# Substitutions in a minibinder against MipA

The target was MltA-interacting protein MipA from Enterobacterales.

Target sequence: MKTFSVRKYHALLLLPVFGSAPALADDWSLGLSAGVAESPYRETDPTVFPFPVISYESDYLFFRGIKGGVHLWKDDVNQFDVFAAYDPRQFRPKDSDDRRMKQLDRRDSTAVAGVEYTLRTDFGHFNASVAGDVLDNSDGISANAAYLYPIKLNDWEILPKVGVRWDSKDQNKYYFGVSQSESRRSGLAAYEPGDSFTPYAELAVRYHVTPAWVTFVSARYEALPDEVKNSPMVDKDGVGMVSAGFSYSF

Starting binder sequence: EEDEDDDMSEDDLRDQVRDNLRDMLKIQTMILKLALEIDEAAGGKVSPKARSAFDAMIDINEAMLEILDD

Computed backbone of the complex, before any changes:
């Protein structure tokens, strides 16, 4: 016996590569999308962001738009990844119509790095991750736990997900805290939040117009936790985001 | 004056989109470059075709970043 369970997993991971067409062997997708996200911040315009869709997947390395990393372990049941990603959460004072908010410092988006585990079962996928700021912006840490139930109907993929995000005290302090200096300058009350848990739901729908062309829409809603809603910067109970786009697989 | 129709002006939208795209492209490029460095350290397992695609995406992103700095 020259092989055991590890080799069997490698063979299973290679089945899509040996399946047929050259397009499967390359596993690249390129496309474009755009999204609109409500801001949690007082009187602040929604954020509009264009988003190039770039996807690459192998048994070793992956890149999915704004997130990329390596598979330390990947089989049909368990996947453990190390990743880096763009975190678009930000505040631009000039986007707010509130004169007090305009006096605050900017909160920058950042890059995060972390680890992620996915468990695939017959009744859905369970995902857990933890990541932290690597650009010295927020010094924050966030964690996620999520449940995804993929539904495939012919050319449609319907991807409902529910989850909870934990944000560290330093994360919340950077994005929703008001320093003493900011308070004196703006008139907003000083505020120092603790950590928080943010429940959320997502729905993504993908439609294969052809084997190579995919269109997609997604929506996400987050119910803001008390630690965030109690911030003088925040005038919302929850925030939504929608996006749409298309991609071509090579 | 106040926001027209409770929406952004064309100039405000353009500025927001430019900032968001610039920030995203900077970080996306950093991640792409890191992926290539990891692959080199692991012995160059990424196929020549995929490596060429990563290089092309980095070049495109850097060109876009230069345009957005105007």
């Amino acid at each position: 016996m020259k092989t055991f369970s590890v080799r069997k997993y490698h063979a299973l991971l290679l089945l899509p590569v040996f399946g047929s067409a050259p397009a499967l062997a390359d596993d690249w997708s390129l496309g474009l999308s755009a999204g609109v996200a409500e801001s949690p911040y007082r009187e602040t315009d929604p954020t509009v962001f264009p988003f190039p869709v770039i996807s690459y997947e192998s048994d070793y390395l992956f890149f999915r738009g704004i997130k990329g990393g390596v598979h330390l372990w990947k089989d049909d049941v368990n996947q453990f990844d190390v990743f880096a990603a763009y975190d678009p959460r930000q505040f631009r004072p000039k986007d707010s119509d509130d004169r007090r908010m305009k006096q605050l410092d900017r909160r920058d988006s950042t890059a995060v790095a972390g680890v992620e585990y996915t468990l695939r079962t017959d009744f859905g996928h369970f995902n857990a991750s933890v990541a932290g700021d690597v650009l010295d912006n927020s010094d924050g840490i966030s964690a996620n736990a999520a449940y995804l139930y993929p539904i495939k109907l012919n050319d449609w993929e319907i991807l409902p997900k529910v989850g909870v995000r934990w944000d560290s005290k330093d994360q919340n302090k950077y994005y929703f805290g008001v320093s003493q200096s900011e308070s004196r300058r703006s008139g907003l009350a000083a505020y120092e939040p603790g950590d928080s848990f943010t429940p959320y739901a997502e729905l993504a729908v993908r439609y294969h117009v052809t084997p190579a062309w995919v269109t997609f829409v997604s929506a996400r809603y987050e119910a803001l936790p008390d630690e965030v809603k109690n911030s003088p910067m925040v005038d919302k109970d929850g925030v939504g985001m929608v996006s749409a786009g298309f991609s071509y697989s090579f | 004056e106040e926001d027209e129709d409770d929406d952004m002006s064309e100039d405000d939208l353009r500025d927001q989109v430019r900032d968001n795209l610039r920030d995203m492209l900077k970080i996306q490029t950093m991640i792409l470059k890191l992926a290539l460095e990891i692959d080199e350290a692991a012995g160059g397992k990424v196929s020549p075709k995929a490596r060429s695609a990563f290089d092309a995406m980095i070049d495109i992103n850097e060109a876009m970043l230069e345009i957005l700095d105007d």

All structures and changes in binding described here were predicted by computation, not measured.

## 1. p.Gln16Val + p.Asn20Val

In the binder's first helix, Gln16 hydrogen-bonded to the target backbone at Pro46 and Val48, and Asn20 to the Val48 backbone and Gln90. Under this variant, interaction with the target was predicted to be strongly disfavoured. No reliable pose emerged. Valine side chains cannot hydrogen-bond, so the pair probably removed a polar anchor.

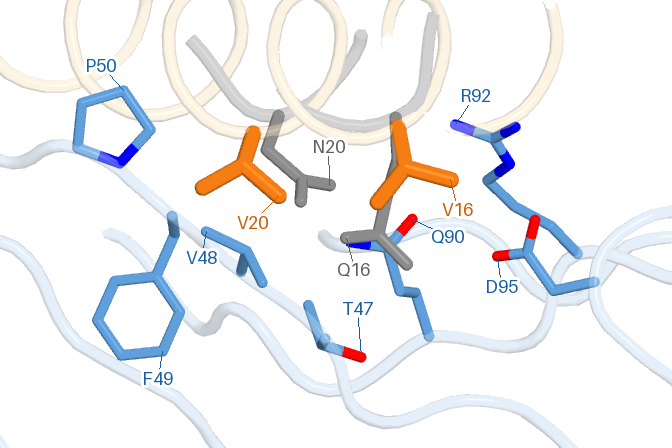
p.Gln16Val + p.Asn20Val laid onto the earlier pose near target Val48 and Gln90, with old side chains gray, new ones orange and target residues blue. Dashes in these pictures mark polar contacts in a single prediction; the text follows the consensus of the predictions, so the two can differ.

## 2. p.Ala50Ser + p.Met57Phe

In the second helix, binder Ala50 touched the target's Trp28 and Tyr56, while Met57 lay against target Trp28 and Ile54. The pair was predicted to be favorable for binding and was carried forward. Ser50 hydrogen-bonded to target Asp26 and Trp28, and Phe57 additionally reached target Leu30. Either the new polar contacts or broader hydrophobic coverage could explain the gain.

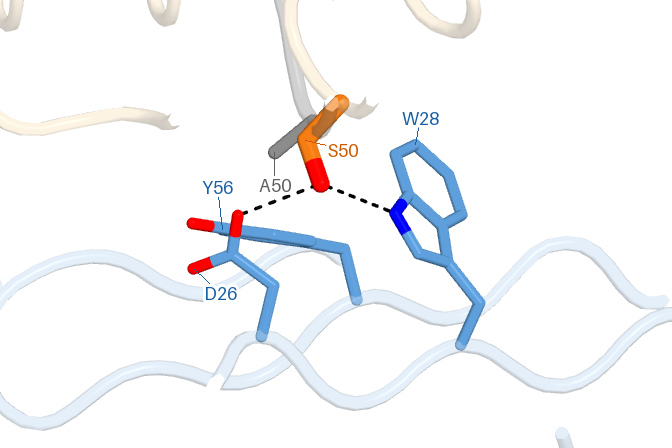
p.Ala50Ser beside target Asp26, Trp28 and Tyr56.

## 3. p.Leu32Ala + p.Asp39Glu + p.Ser50Gly

Binder Leu32 rested on target Phe63, Asp39 hydrogen-bonded to target Tyr60, and Ser50 to target Asp26 and Trp28. Carrying these substitutions, the modelled complex appeared far less stable than with the best design so far. Ala32 still met Phe63, but Glu39 traded its hydrogen bond for contact with target Leu61, and Gly50 made no hydrogen bonds. Those losses, and glycine's tendency to loosen helices, may all have contributed.

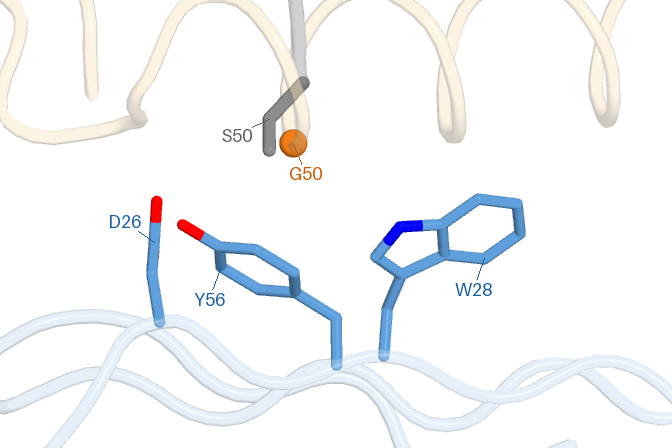
p.Ser50Gly beside target Asp26, Trp28 and Tyr56.

## 4. p.Leu13Gln + p.Leu34Asn

Binder Leu13 sat against target Val48, while Leu34 only grazed target Ala84. Under this variant, interaction was predicted to be disfavoured. Neither polar replacement held a steady contact, and binder Val17 also lost Val48. The hydrophobic patch there probably suffered, although asparagine could also have weakened the helix.

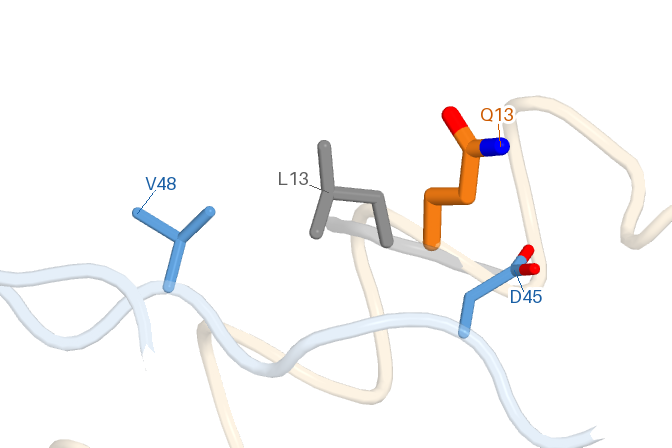
p.Leu13Gln near target Asp45 and Val48.

## 5. p.Leu32Asp + p.Ser50Asp

These substitutions replaced binder Leu32, on target Phe63, and Ser50, the partner of target Asp26 and Trp28. They were predicted to be very unfavorable for binding. Asp32 remained against Phe63, while Asp50 hydrogen-bonded to target Tyr56 instead. Plausibly, one carboxylate was poorly solvated against an aromatic ring and the other was repelled by Asp26.

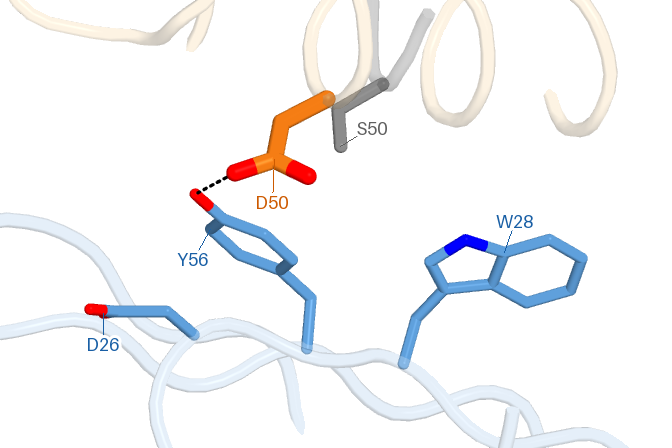
p.Ser50Asp with target Asp26, Trp28 and Tyr56.

## 6. p.Met24Ile + p.Leu32Ile + p.Lys45Glu

Binder Met24 nestled among the target's Phe51, Pro52, Ile66 and Tyr86. Binder Leu32 touched target Phe63, and Lys45, in the loop between the helices, touched target Tyr60. With these substitutions, the modelled complex appeared less stable than with the best design so far. Ile32 kept Phe63, but Ile24 lost Pro52 and Ile66, and Glu45 had no steady partner. Isoleucine's shorter reach at 24 and the charge reversal at 45 were both possible causes.

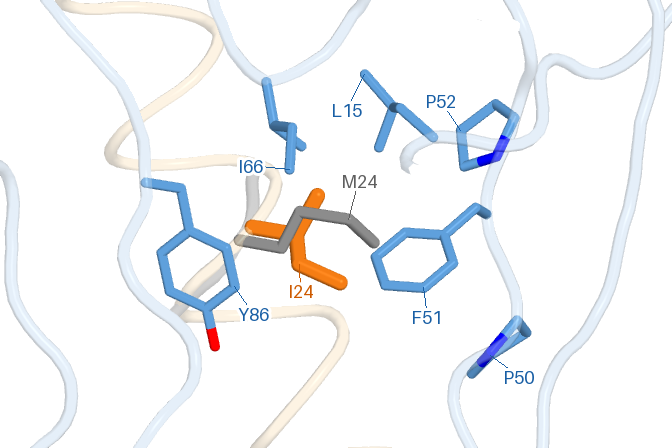
p.Met24Ile among target Phe51, Pro52, Ile66 and Tyr86.

## 7. p.Ile31Arg + p.Ala35Leu + p.Ala42Glu

Binder Ile31 covered target Phe63, Lys67, Gly68, Ala84 and Ala85. Further along the helix, Ala35 met target Leu61 and Ala42 brushed target Tyr60. Interaction under this variant was predicted to be strongly disfavoured. Arg31 hydrogen-bonded to the target backbone at Gly65 and Ile66, Leu35 reached target Phe63 and Gly69, and Glu42 leaned on Tyr60. Burying arginine's charge on a largely nonpolar surface probably cost more than those contacts repaid, though it was not tested alone.

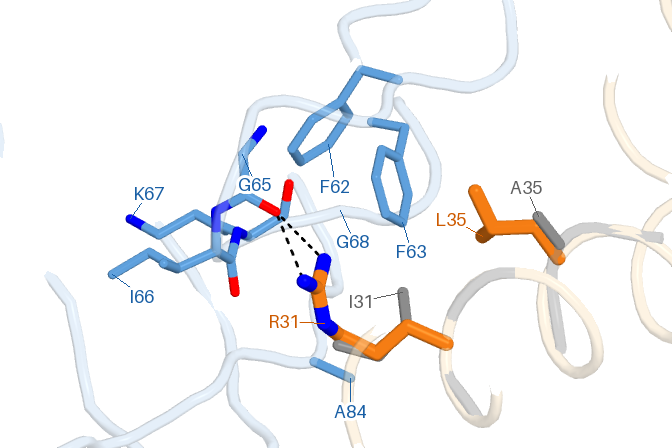
p.Ile31Arg + p.Ala35Leu near target Phe63, Gly65, Ile66 and Ala84.

## 8. p.Leu32Phe + p.Lys45Arg

Binder Leu32 contacted target Phe63, and Lys45 contacted target Tyr60. The pair was predicted to be neutral for binding and was not kept. Phe32 added target Ile54 and Arg45 stayed on Tyr60, while binder Ala35 lost target Leu61. Both substitutions preserved the original chemical character, which may explain the tolerance.

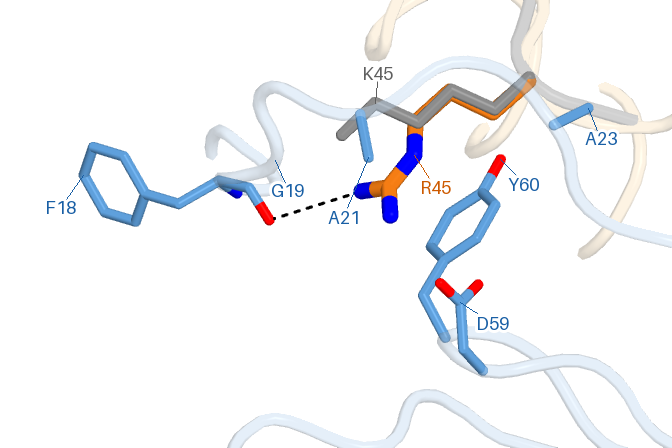
p.Lys45Arg near target Asp59 and Tyr60, with the old binder laid onto the new pose.

## 9. p.Asp19Trp + p.Ser50Lys

Binder Asp19 formed salt bridges with target Arg92 and Arg106, and Ser50 hydrogen-bonded to target Asp26 and Trp28. Carrying both substitutions, the modelled complex appeared less stable than with the best design so far. Trp19 lay against the arginines and hydrogen-bonded to target Gln90, while Lys50 merely touched Trp28, without pairing with Asp26. These contacts apparently did not make up for the original polar ones.

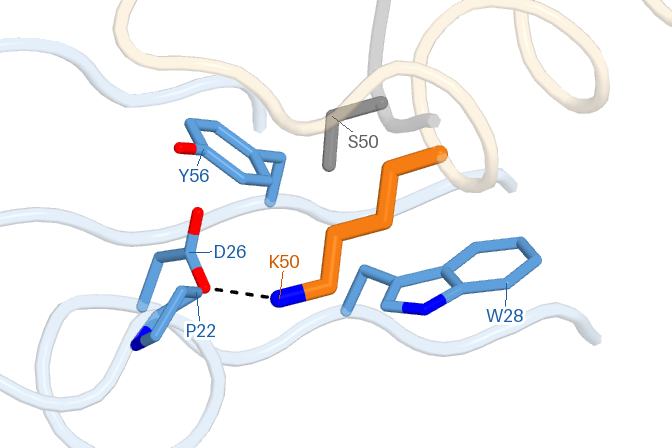
p.Ser50Lys near target Asp26, Trp28 and Tyr56.

## 10. p.Ser9Thr + p.Ala35Leu + p.Ala53Met

Binder Ser9, in a loop, had no steady partner, while Ala35 touched target Leu61 and Ala53 touched target Trp28. Under this variant, interaction was predicted to be favoured, and all three substitutions were carried forward.

Thr9 remained free, Leu35 reached target Phe63 and Gly69, and Met53 spanned target Trp28 and Phe250. The larger hydrophobic side chains probably filled space the alanines had left, though their shares could not be separated. Leu35's presence here suggested that it was not the main problem in candidate 7. Binder Asp23 lost its salt bridge to target Arg106, so that bridge seemed dispensable.

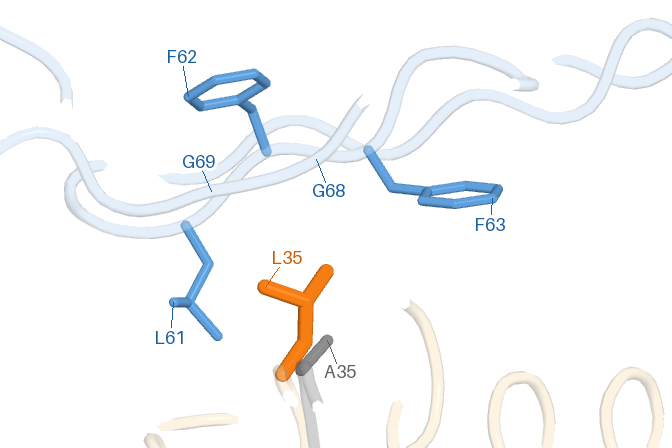
p.Ala35Leu near target Leu61, Phe63 and Gly69.

## 11. p.Leu32Phe + p.Lys45Arg

This pair recurred on the updated binder, where Leu32 still met target Phe63 and Lys45 met target Tyr60. It was predicted to be neutral for binding and was left out. Phe32 again added target Ile54 and Arg45 retained Tyr60, so extra contact did not necessarily bring a gain.

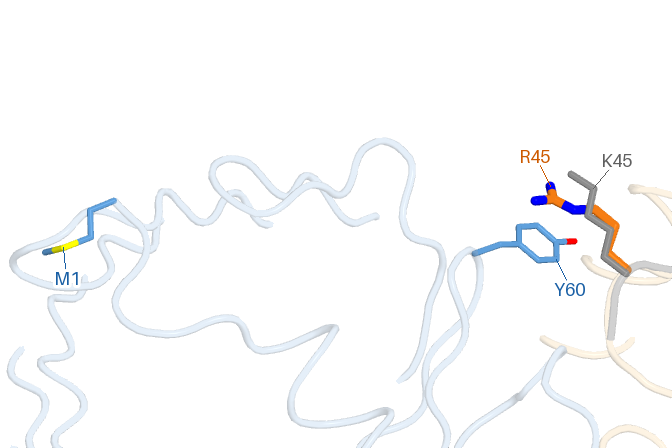
p.Lys45Arg with target Met1 and Tyr60.

## 12. p.Val17Ile + p.Lys45Arg + p.Ser47Thr

Binder Val17 rested on target Val48 and Pro50. In the connecting loop, Lys45 touched target Tyr60 and Ser47 hydrogen-bonded to target Asp26. The modelled complex appeared about as stable as with the best design so far, which was retained. Ile17 and Arg45 kept the same partners, whereas Thr47 only skimmed Asp26, suggesting that this hydrogen bond was not essential.

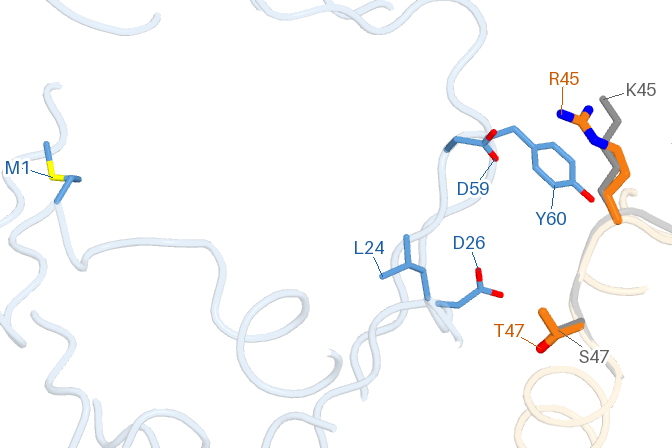
p.Lys45Arg + p.Ser47Thr near target Asp26, Asp59 and Tyr60.

## 13. p.Glu37Ala + p.Lys45Arg

Binder Glu37, in the first helix, had no lasting target contact, while Lys45 lay against target Tyr60. Interaction under this variant was predicted to be essentially unaffected, and neither substitution was kept. Ala37 stayed clear of the target, and Arg45 added a salt bridge to target Asp59. That bridge was absent from the earlier Arg45 models and may have been marginal.

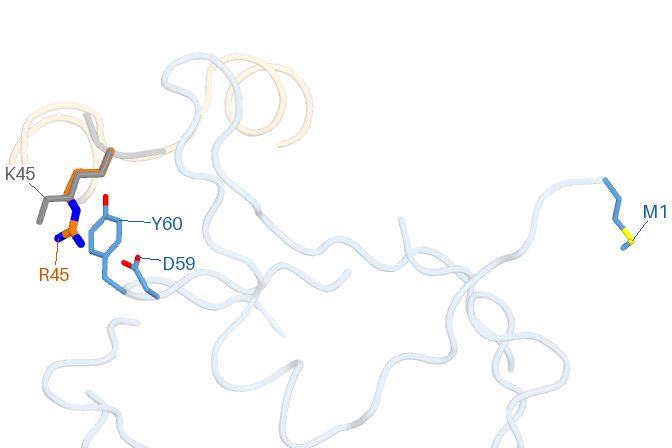
p.Lys45Arg with target Asp59 and Tyr60.

## 14. p.Asn20Ser + p.Leu32Phe + p.Asp39Tyr

Binder Asn20 hydrogen-bonded to the target's Val48 backbone and Gln90, Leu32 touched target Phe63, and Asp39 hydrogen-bonded to target Tyr60. The combination was predicted to be unfavorable for binding. Ser20 lost those bonds, Phe32 added target Ile54, and Tyr39 lay against target Tyr60 and Leu61 without a hydrogen bond. Since Phe32 had been tolerated, suspicion fell on 20 and 39. Serine was probably too short to do asparagine's job.

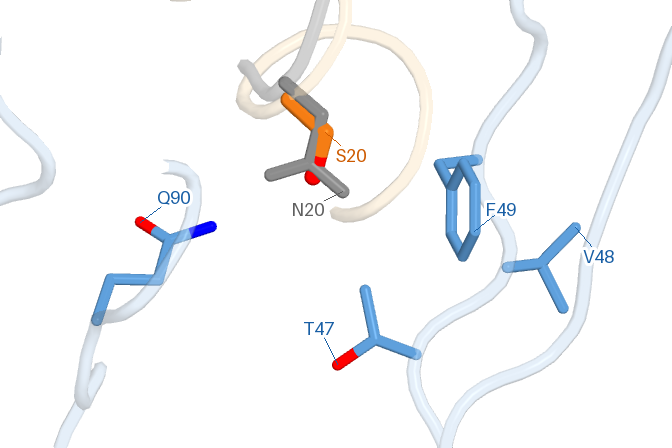
p.Asn20Ser near target Val48, Phe49 and Gln90.

## 15. p.Leu32Phe + p.Val46Thr

Binder Leu32 sat on target Phe63, while loop residue Val46 lightly brushed target Tyr56, Tyr60 and Leu61. With this pair, the modelled complex appeared about as stable as with the best design so far, which stood. Phe32 reached target Ile54 and Thr46 remained peripheral. Binder Gln16 and Asn20 lost hydrogen bonds to target Pro46 and Val48, respectively, so the contacts did not fully explain the tie.

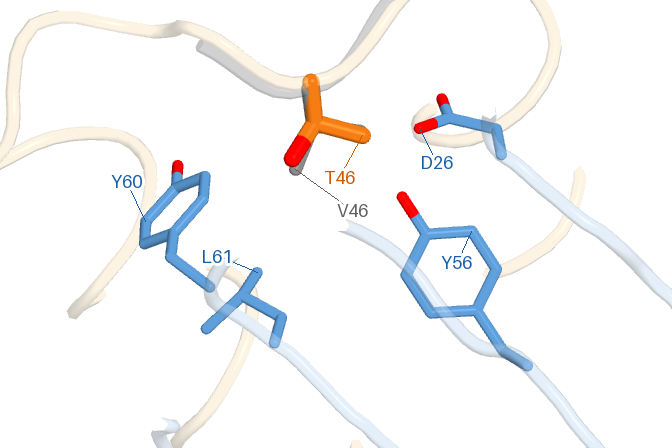
p.Val46Thr near target Tyr56, Tyr60 and Leu61.

## 16. p.Ile31Ala + p.Phe57Trp

Binder Ile31 covered target Phe63, Gly68, Ala84 and Ala85, and Phe57 covered target Trp28, Leu30 and Ile54. Under this variant, interaction was predicted to be disfavoured. Ala31 kept only Phe63, while Trp57 exchanged Leu30 for Phe63. Alanine probably left a gap, though the bulkier ring at 57 may also have fitted less well.

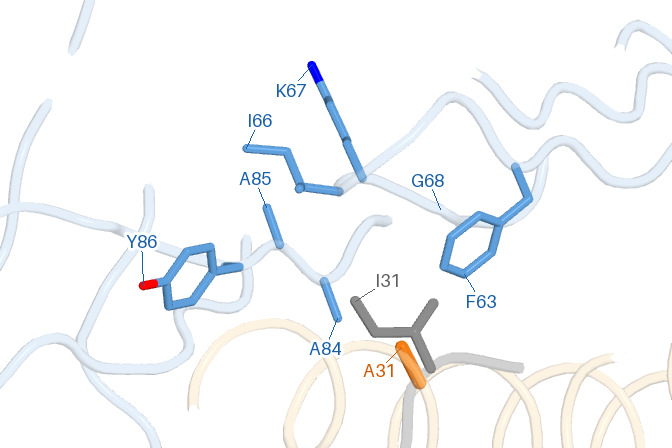
p.Ile31Ala near target Phe63, Gly68, Ala84 and Ala85.

## 17. p.Met24Phe + p.Lys45Arg

Binder Met24 lay among target Phe51, Pro52, Ile66 and Tyr86, and Lys45 touched target Tyr60. The pair was predicted to be neutral for binding and was not adopted. Phe24 kept all of methionine's partners and added target Gly65, while Arg45 stayed on Tyr60. Unlike isoleucine, phenylalanine seemed long enough to span this site.

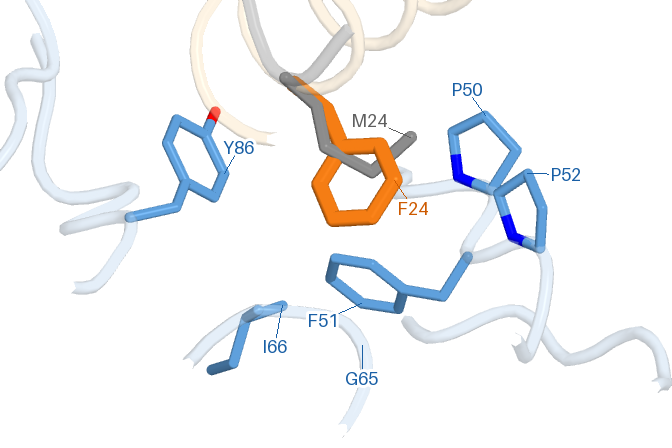
p.Met24Phe among target Phe51, Pro52, Ile66 and Tyr86.

## The resulting design and what MipA wants

The overall best was candidate 10, carrying p.Ser9Thr + p.Ala35Leu + p.Ala50Ser + p.Ala53Met + p.Met57Phe. It was predicted to bind far better than the starting design, with a confidently modelled interface.

Final binder sequence: EEDEDDDMTEDDLRDQVRDNLRDMLKIQTMILKLLLEIDEAAGGKVSPKSRSMFDAFIDINEAMLEILDD

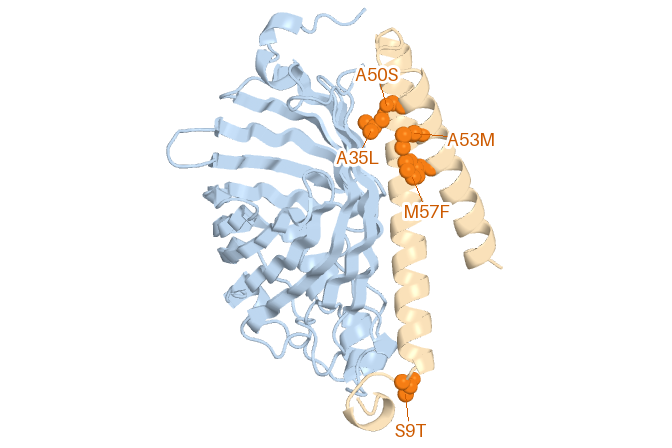
The whole final complex, with the target pale blue, the binder pale orange and side chains differing from the start as orange spheres.

The predictions favored broad hydrophobic coverage of the target's strands. On the binder's first helix, that meant Leu13 against target Val48, methionine or phenylalanine at 24, and Ile31, Leu35 and leucine or phenylalanine at 32 around target Phe63. On the second, it meant Met53 and Phe57 around target Trp28.

They also favored well-placed polar groups: binder Gln16 and Asn20 along the target backbone near Val48, acidic Asp19 facing target Arg92 and Arg106, Asp39 by target Tyr60, and a small hydroxyl at 50 for target Asp26 and Trp28. Binder position 45 accepted lysine or arginine.

Because substitutions always came in groups, individual assignments remained inferences. Taken together, the predictions favored avoiding charge or alanine at binder positions 31 and 32, glycine or charge at 50, and side chains at 16 and 20 unable to hydrogen-bond to the target backbone.